The target is the YjcQ protein from Coriobacteriales.

Target sequence: MAKNDMYVVMYRIIAYLYDCMKRGVEPEDAMWSSHAMGIPESYWTSIVEQLVSHGYITGVGIEEYFGGERMVSIFRPEVTMEGLAFAEENSMMGKARKFLQDAKAAIPFI

Starting nanobody, numbered sequentially along the chain: QVQLVETGGGLVQPGGSLRLSCTASGFTIKYYPMTWYRQAPGKQRELVAVISSSGSRTNYTDSVRGRFTISRDNTKNMVYLQMNSLKPEDTAVYYCNVGNSGSWGQGTQVTVSS

Predicted complex (target, then binder):
Amino acid sequence: MAKNDMYVVMYRIIAYLYDCMKRGVEPEDAMWSSHAMGIPESYWTSIVEQLVSHGYITGVGIEEYFGGERMVSIFRPEVTMEGLAFAEENSMMGKARKFLQDAKAAIPFI
Amino acid sequence: QVQLVETGGGLVQPGGSLRLSCTASGFTIKYYPMTWYRQAPGKQRELVAVISSSGSRTNYTDSVRGRFTISRDNTKNMVYLQMNSLKPEDTAVYYCNVGNSGSWGQGTQVTVSS
Repeated sequence: MAKNDMYVVMYRIIAYLYDCMKRGVEPEDAMWSSHAMGIPESYWTSIVEQLVSHGYITGVGIEEYFGGERMVSIFRPEVTMEGLAFAEENSMMGKARKFLQDAKAAIPFI
Repeated sequence: QVQLVETGGGLVQPGGSLRLSCTASGFTIKYYPMTWYRQAPGKQRELVAVISSSGSRTNYTDSVRGRFTISRDNTKNMVYLQMNSLKPEDTAVYYCNVGNSGSWGQGTQVTVSS
């Protein structure tokens, strides 16, 4: 697994948003952006679209312009119970968590 | 109450410039992509430009690329369209919008004629 793996990025997003929910603070867009993840914006957008379409996060919309330009609107993003279950029970998310732990990545939210 | 008010339209000669403004009230634009549309008489409304919520990404319909510039000031809750090198075919009512929501105001008329 690598830092840019889709499941690693999804885990980091869910972990950050859930930490914000537990502390009662509004997530900062910069903390979970494509720049923060070190990935292209188009890839980040695809990952966020997967999270939204599966009902793992709310408060995020994706709209398409000019027949292909996708843009994300972010309004108080939160993790759902389904998103938490996905992070805990999915085998690839388990591998992503282990990768982050082994890399001694800061996971202050887990 | 959510409201978008467009201003800055007018009559201008070909090659001229205009700057359109969109003032939003009842909500903050900072969370959303913002758009400009235009509608000429007898034609369907078309998307002209879009700007991301932070302002970092923009896109345009081909016929205005290089001539029009969309911008935003989230602290003033405003969106702008700078229109340079105007042509008769740019004549239309211009509308700003929240993304592609379809909630239209009155718009502002732009007329390019000699």

All structures and outcomes here are model predictions, and none has been checked by experiment.

In the nanobody's CDR2, Arg57 forms a salt bridge with the target's Glu69, hydrogen-bonds to the backbone of its Arg70 and rests against its Glu41. What does R57A do?

Prediction: The mutation is predicted to be deleterious, and no reliable binding pose emerges. Alanine has neither reach nor polar groups, so it probably leaves this acidic patch without a partner. The starting nanobody remains the best design so far.

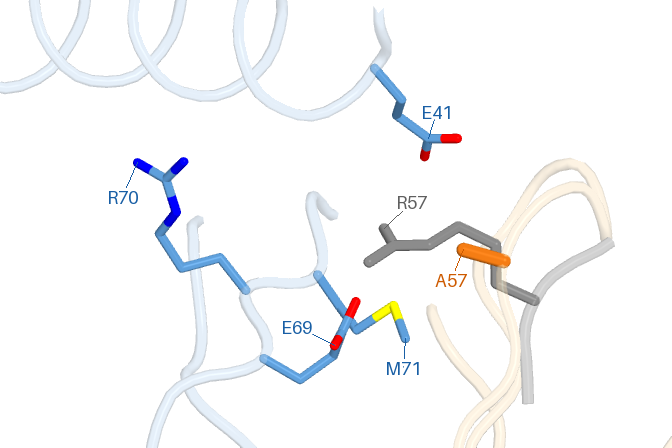
R57A beside the target's Glu41, Glu69 and Arg70, with the old side chain gray, the new one orange and target residues blue. The close-ups each come from a single predicted structure, whose polar contacts are dashed; the text follows the consensus of the predictions, so the two can differ.

Ile51, also in CDR2, only grazes the target's Met71. How does I51P fare?

Prediction: A strongly deleterious effect is predicted, with no dependable model of the complex. So slight a contact cannot explain this. Ile51 usually points into a nanobody's core, and proline may disturb both that packing and the strand leading into the loop.

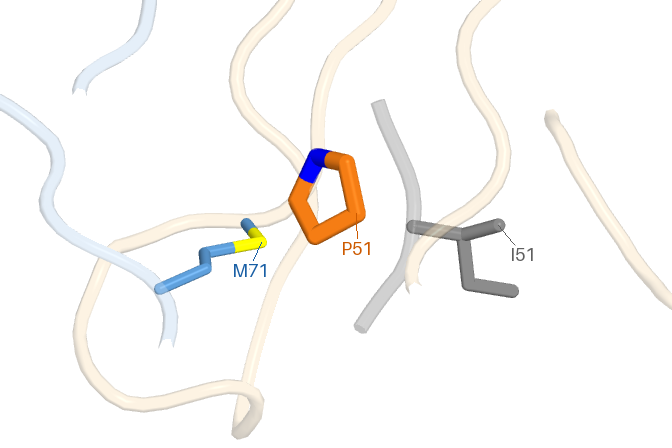
I51P, overlaid on the earlier design's pose, with the target's Met71.

Tyr31 in CDR1 lies against the target's Ile74 and Phe75, and its backbone hydrogen-bonds to that of Ile74. What follows from Y31F, which removes the hydroxyl?

Prediction: This mutation is predicted to be neutral and is not kept. Phe31 preserves the backbone hydrogen bond but loses the packing on Ile74 and Phe75, which suggests that neither that packing nor the hydroxyl contributes much.

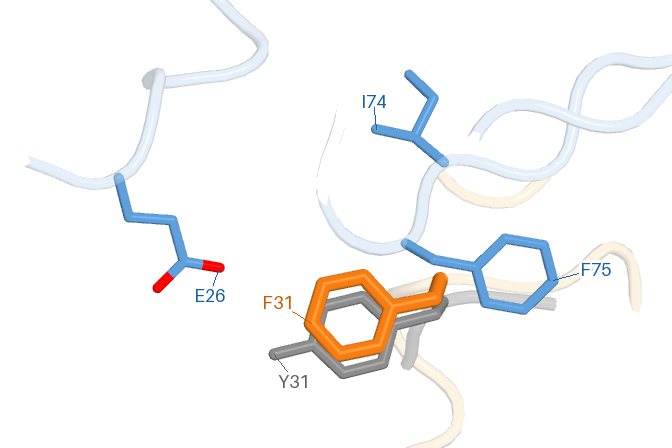
Y31F with the target's Glu26, Ile74 and Phe75.

R57S puts a small polar residue in place of the arginine that touches the target's Glu41, Glu69 and Arg70. What is the effect?

Prediction: Serine is predicted to be deleterious, and the mutant cannot be placed on the target with confidence. Its hydroxyl can form hydrogen bonds, but probably sits too close to the backbone to reach the arginine's partners.

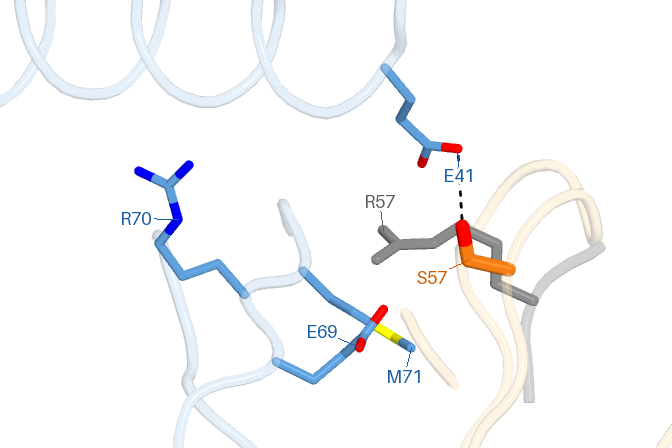
R57S with the target's Glu41, Glu69 and Arg70.

Val50 in CDR2 nestles against the target's Tyr65, Phe66 and Met71. What happens with V50L, which is one carbon larger?

Prediction: The change is predicted to be strongly deleterious, leaving the binding pose uncertain. Leucine is hydrophobic too, but it is longer and branches farther out. The three target side chains seem to require a close match in shape.

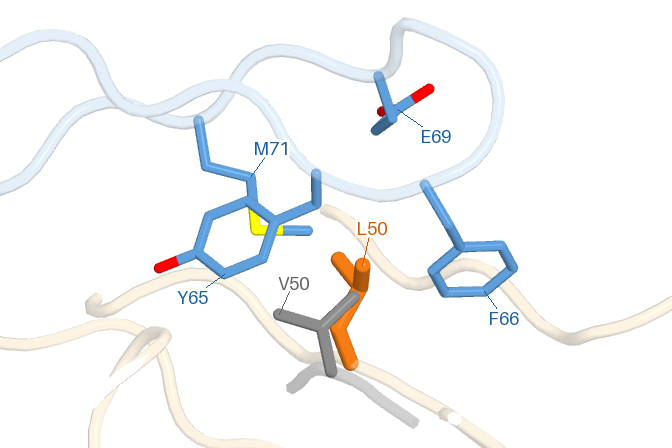
V50L among the target's Tyr65, Phe66, Glu69 and Met71.

How does R57H compare, with an imidazole ring replacing the arginine that pairs with the target's Glu69 and contacts its Glu41 and Arg70?

Prediction: Histidine is predicted to be neutral, and Arg57 stays. His57 packs against Glu69 and hydrogen-bonds to it, and the nanobody's Asn59 also comes into contact with that glutamate. Taken with alanine and serine, this suggests that position 57 needs a polar side chain long enough to engage Glu69, though a salt bridge is optional.

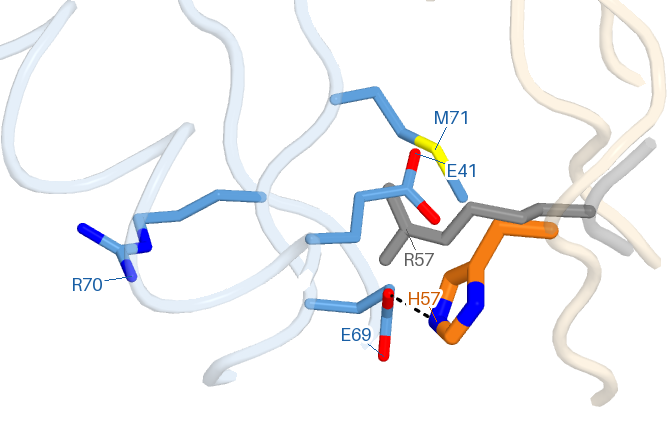
R57H with the target's Glu41, Glu69 and Arg70.

Asn100 in CDR3 sits against Glu63 and Tyr65 on a strand of the target. What comes of N100F?

Prediction: A deleterious result is predicted, without a trustworthy pose. Phenylalanine could in principle stack with Tyr65, but its bulky nonpolar ring may crowd this spot or shield the charge of Glu63 from water.

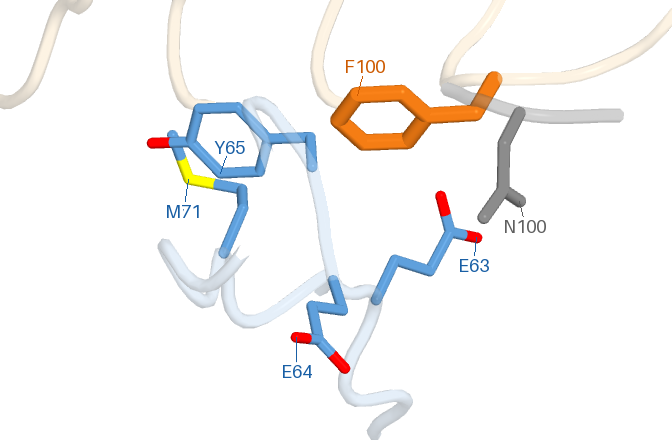
N100F with the target's Glu63, Glu64, Tyr65 and Met71.

I51W places the largest side chain where the nanobody's isoleucine just brushes the target's Met71. How does the design respond?

Prediction: Tryptophan is predicted to be strongly deleterious, and no convincing complex forms in the model. As with proline, target contacts offer little explanation. Both results fit the idea that Ile51 supports CDR2 from within.

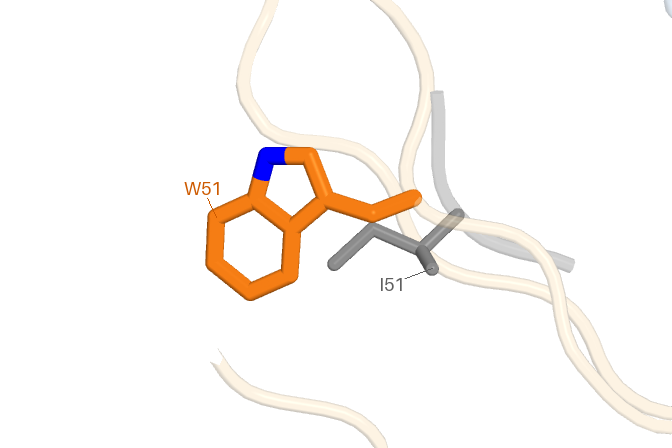
I51W, with no target residue close enough to be drawn.

V50T swaps a methyl for a hydroxyl on the valine that meets the target's Tyr65, Phe66 and Met71. What does that exchange do?

Prediction: It is predicted to be strongly deleterious, with no reliable pose. Threonine has nearly the shape of valine, so the likely cost is burying a polar group among hydrophobic side chains. Together with leucine, this suggests that both shape and nonpolar character matter at position 50.

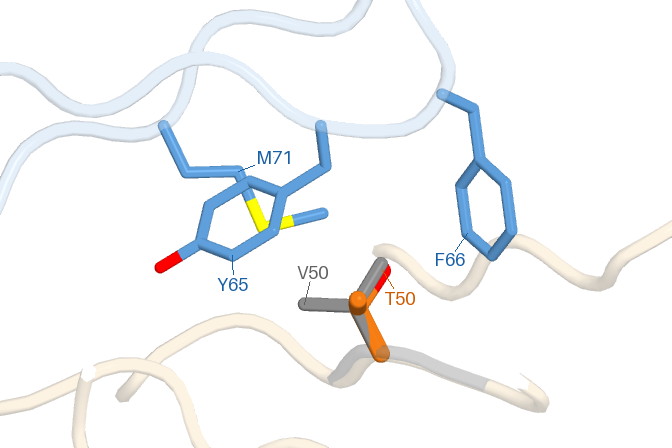
V50T, overlaid on the earlier design's pose, with the target's Tyr65, Phe66 and Met71.

Ser52 in CDR2 makes only glancing contact with the target's Met71. What does a long, positively charged side chain do here, in S52K?

Prediction: The effect is predicted to be strongly deleterious, and the mutant's placement is uncertain. Target glutamates lie nearby, but a complementary charge helps only if the side chain fits, and there may be no room for lysine.

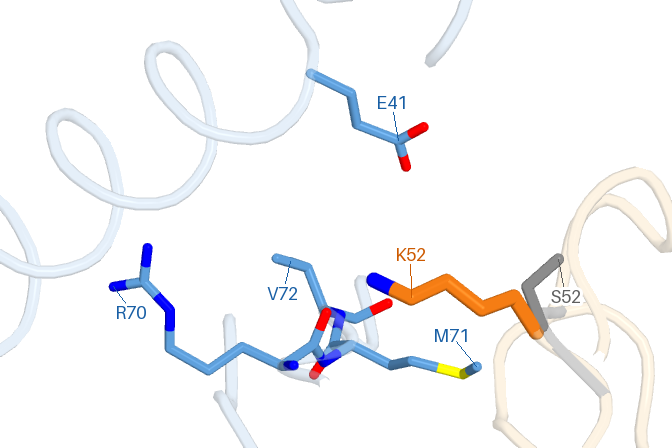
S52K, overlaid on the earlier design's pose, with the target's Glu41, Arg70, Met71 and Val72.

And what of S52Y, which puts an aromatic ring in place of the same serine at the edge of the target's Met71?

Prediction: Tyrosine is also predicted to be strongly deleterious and yields no dependable pose. Two large side chains with different chemistry give the same result, which points to size as the problem. A residue with little contact need not have free space around it.

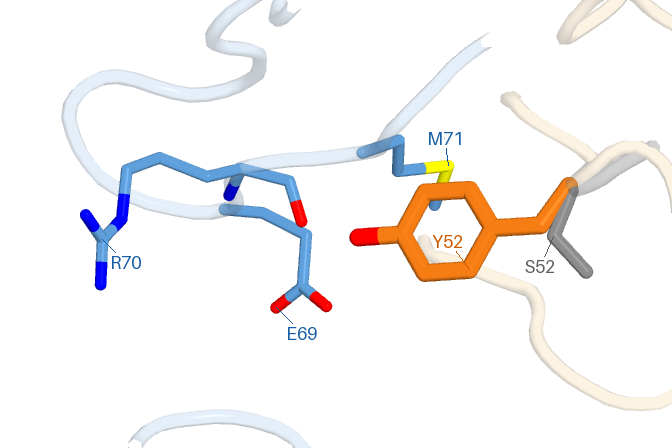
S52Y, overlaid on the earlier design's pose, with the target's Glu69, Arg70 and Met71.

Asn59 in CDR2 leans on Phe66, in a loop of the target. How does N59Y turn out?

Prediction: This mutation is predicted to be deleterious, and the model settles on no clear pose. Aromatic rings often pair well, but tyrosine may be too large for the space beside Phe66 and Glu69. The starting nanobody is still the best design so far.

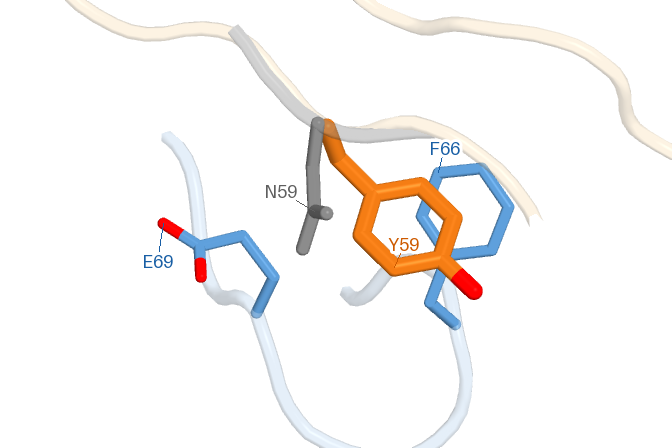
N59Y, overlaid on the earlier design's pose, with the target's Phe66 and Glu69.

Ser53 in CDR2 lightly touches the target's Val72. What does S53Y bring?

Prediction: The mutation is predicted to be strongly beneficial, and this mutant becomes the best design so far. Tyr53 packs against the target's Glu41 and Trp44, on a helix, and Ile74, on a strand. The nanobody's Ser52 and Ser54 also gain hydrogen bonds to Glu41. The ring probably fills a partly hydrophobic space that serine left empty, and may settle the loop where its neighbors can reach the glutamate.

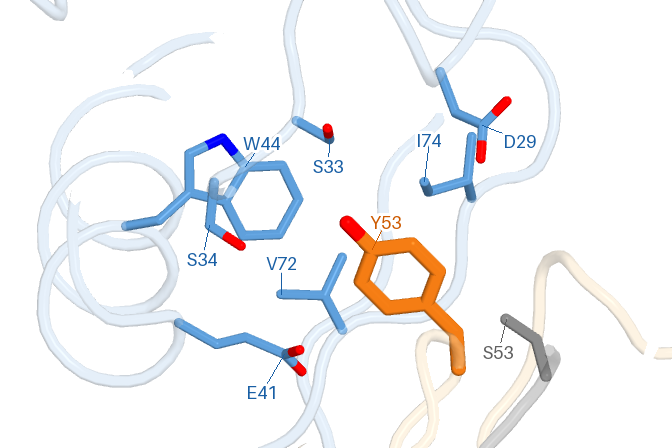
S53Y with the target's Asp29, Ser33, Glu41, Trp44, Val72 and Ile74.

With Tyr53 in place, the nanobody's Asn100 only skims the target's Glu63 and Tyr65. What happens when N100G removes its side chain?

Prediction: The loss is predicted to be neutral, and Asn100 is retained. Gly100 has the same faint contact with both residues. The asparagine side chain appears to add little in this design, so the earlier phenylalanine result more likely reflects unwelcome bulk than a lost interaction.

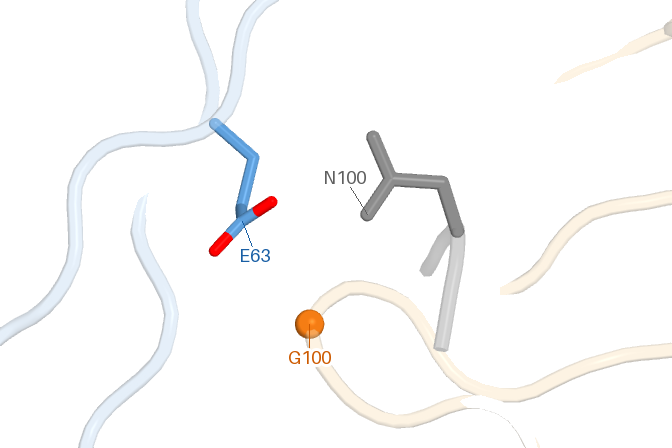
N100G near the target's Glu63, with the old binder overlaid on the new pose.

In the best design so far, Tyr31 packs against the target's Ile74 and shares a backbone hydrogen bond with it. What does the larger ring of Y31W do?

Prediction: Tryptophan is predicted to be neutral and is not carried forward. Trp31 keeps both interactions with Ile74 and also touches the target's Asp29, while the nanobody's Arg57 gains a hydrogen bond to the target's Thr45. Additional contacts need not improve a design, and a mostly nonpolar ring may gain little from lying against a carboxylate.

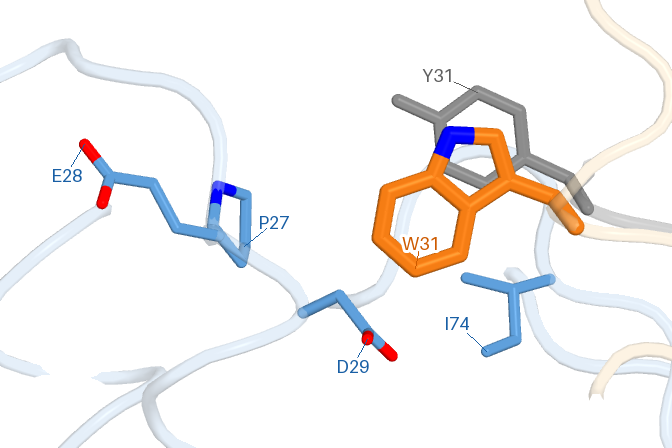
Y31W with the target's Pro27, Glu28, Asp29 and Ile74.

Pro33 in CDR1 contacts the target's Tyr65, Met71, Val72 and Ser73. How does P33W fare?

Prediction: A strongly deleterious outcome is predicted, with no credible pose. The compact proline already fits closely against the target's strands, so tryptophan probably collides with them. Losing proline's rigidity may also loosen CDR1.

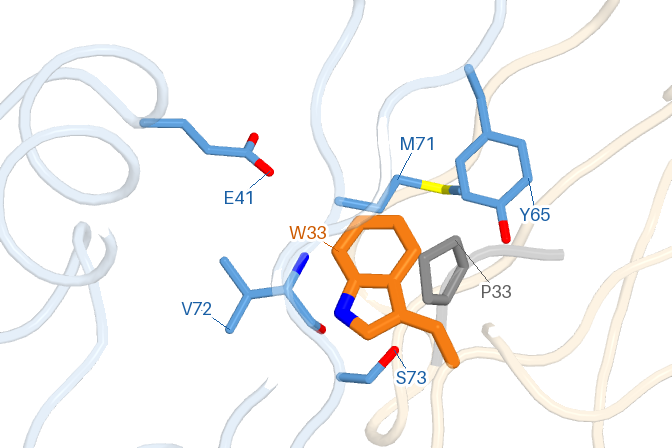
P33W with the target's Glu41, Tyr65, Met71, Val72 and Ser73.

Y31H offers a smaller, more polar ring in place of the tyrosine that packs on the target's Ile74 and bonds to its backbone. What is the result?

Prediction: Histidine is predicted to be beneficial, and this mutant becomes the best design so far. His31 keeps both interactions with Ile74, and it packs against and hydrogen-bonds to the target's Asp29. Elsewhere, the nanobody's Arg57 gains a hydrogen bond to the target's Thr45, and Tyr53 loses its packing on the target's Glu41. The tryptophan mutant also had the Asp29 packing and the Thr45 bond, so the hydrogen bond to Asp29, which neither Phe31 nor Trp31 made, is the likeliest source of the gain.

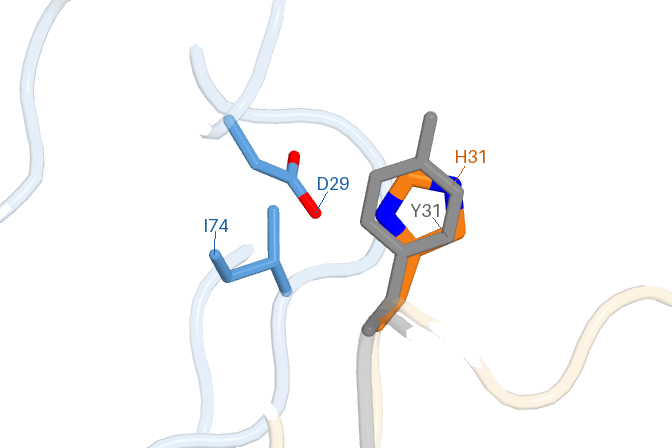
Y31H with the target's Asp29 and Ile74.

The best design overall carries Y31H+S53Y. It is predicted to be a large improvement on the starting nanobody, and its interface is modelled with confidence.

Final sequence: QVQLVETGGGLVQPGGSLRLSCTASGFTIKHYPMTWYRQAPGKQRELVAVISYSGSRTNYTDSVRGRFTISRDNTKNMVYLQMNSLKPEDTAVYYCNVGNSGSWGQGTQVTVSS

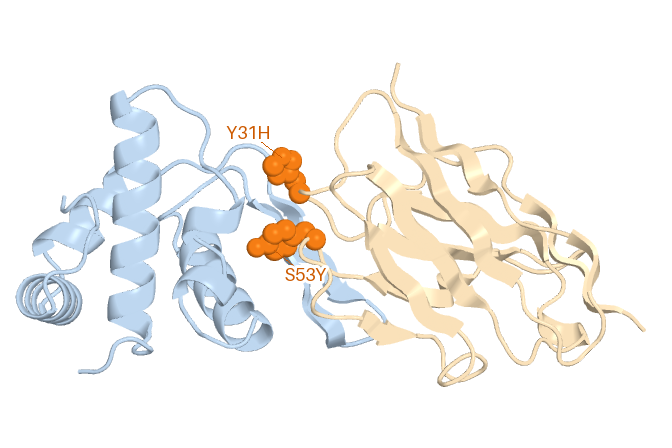
The whole final complex, with the target pale blue, the nanobody pale orange and the side chains changed by Y31H+S53Y as orange spheres.

The predictions favor a binder that covers the target's Tyr65, Phe66 and Met71 with closely fitting, largely nonpolar residues. The nanobody's Pro33 and Val50 do this, joined by Thr35 and the framework residues Leu47 and Thr61, three positions that were not varied. An aromatic ring at position 53, against the target's Trp44 and Ile74, gives the largest predicted gain.

Around these contacts, the predictions favor hydrogen-bond donors that reach the target's acidic residues. His31 meets Asp29 while keeping its backbone bond to Ile74. The nanobody's Ser52, Ser54 and Ser56 surround Glu41, and Glu69 is held by Asn59 and by arginine at position 57, where histidine did about as well in the starting design.

The predictions argue against large side chains at nanobody positions 33, 52, 59 and 100, a longer or more polar residue at 50, a short one at 57, and proline or tryptophan in place of Ile51.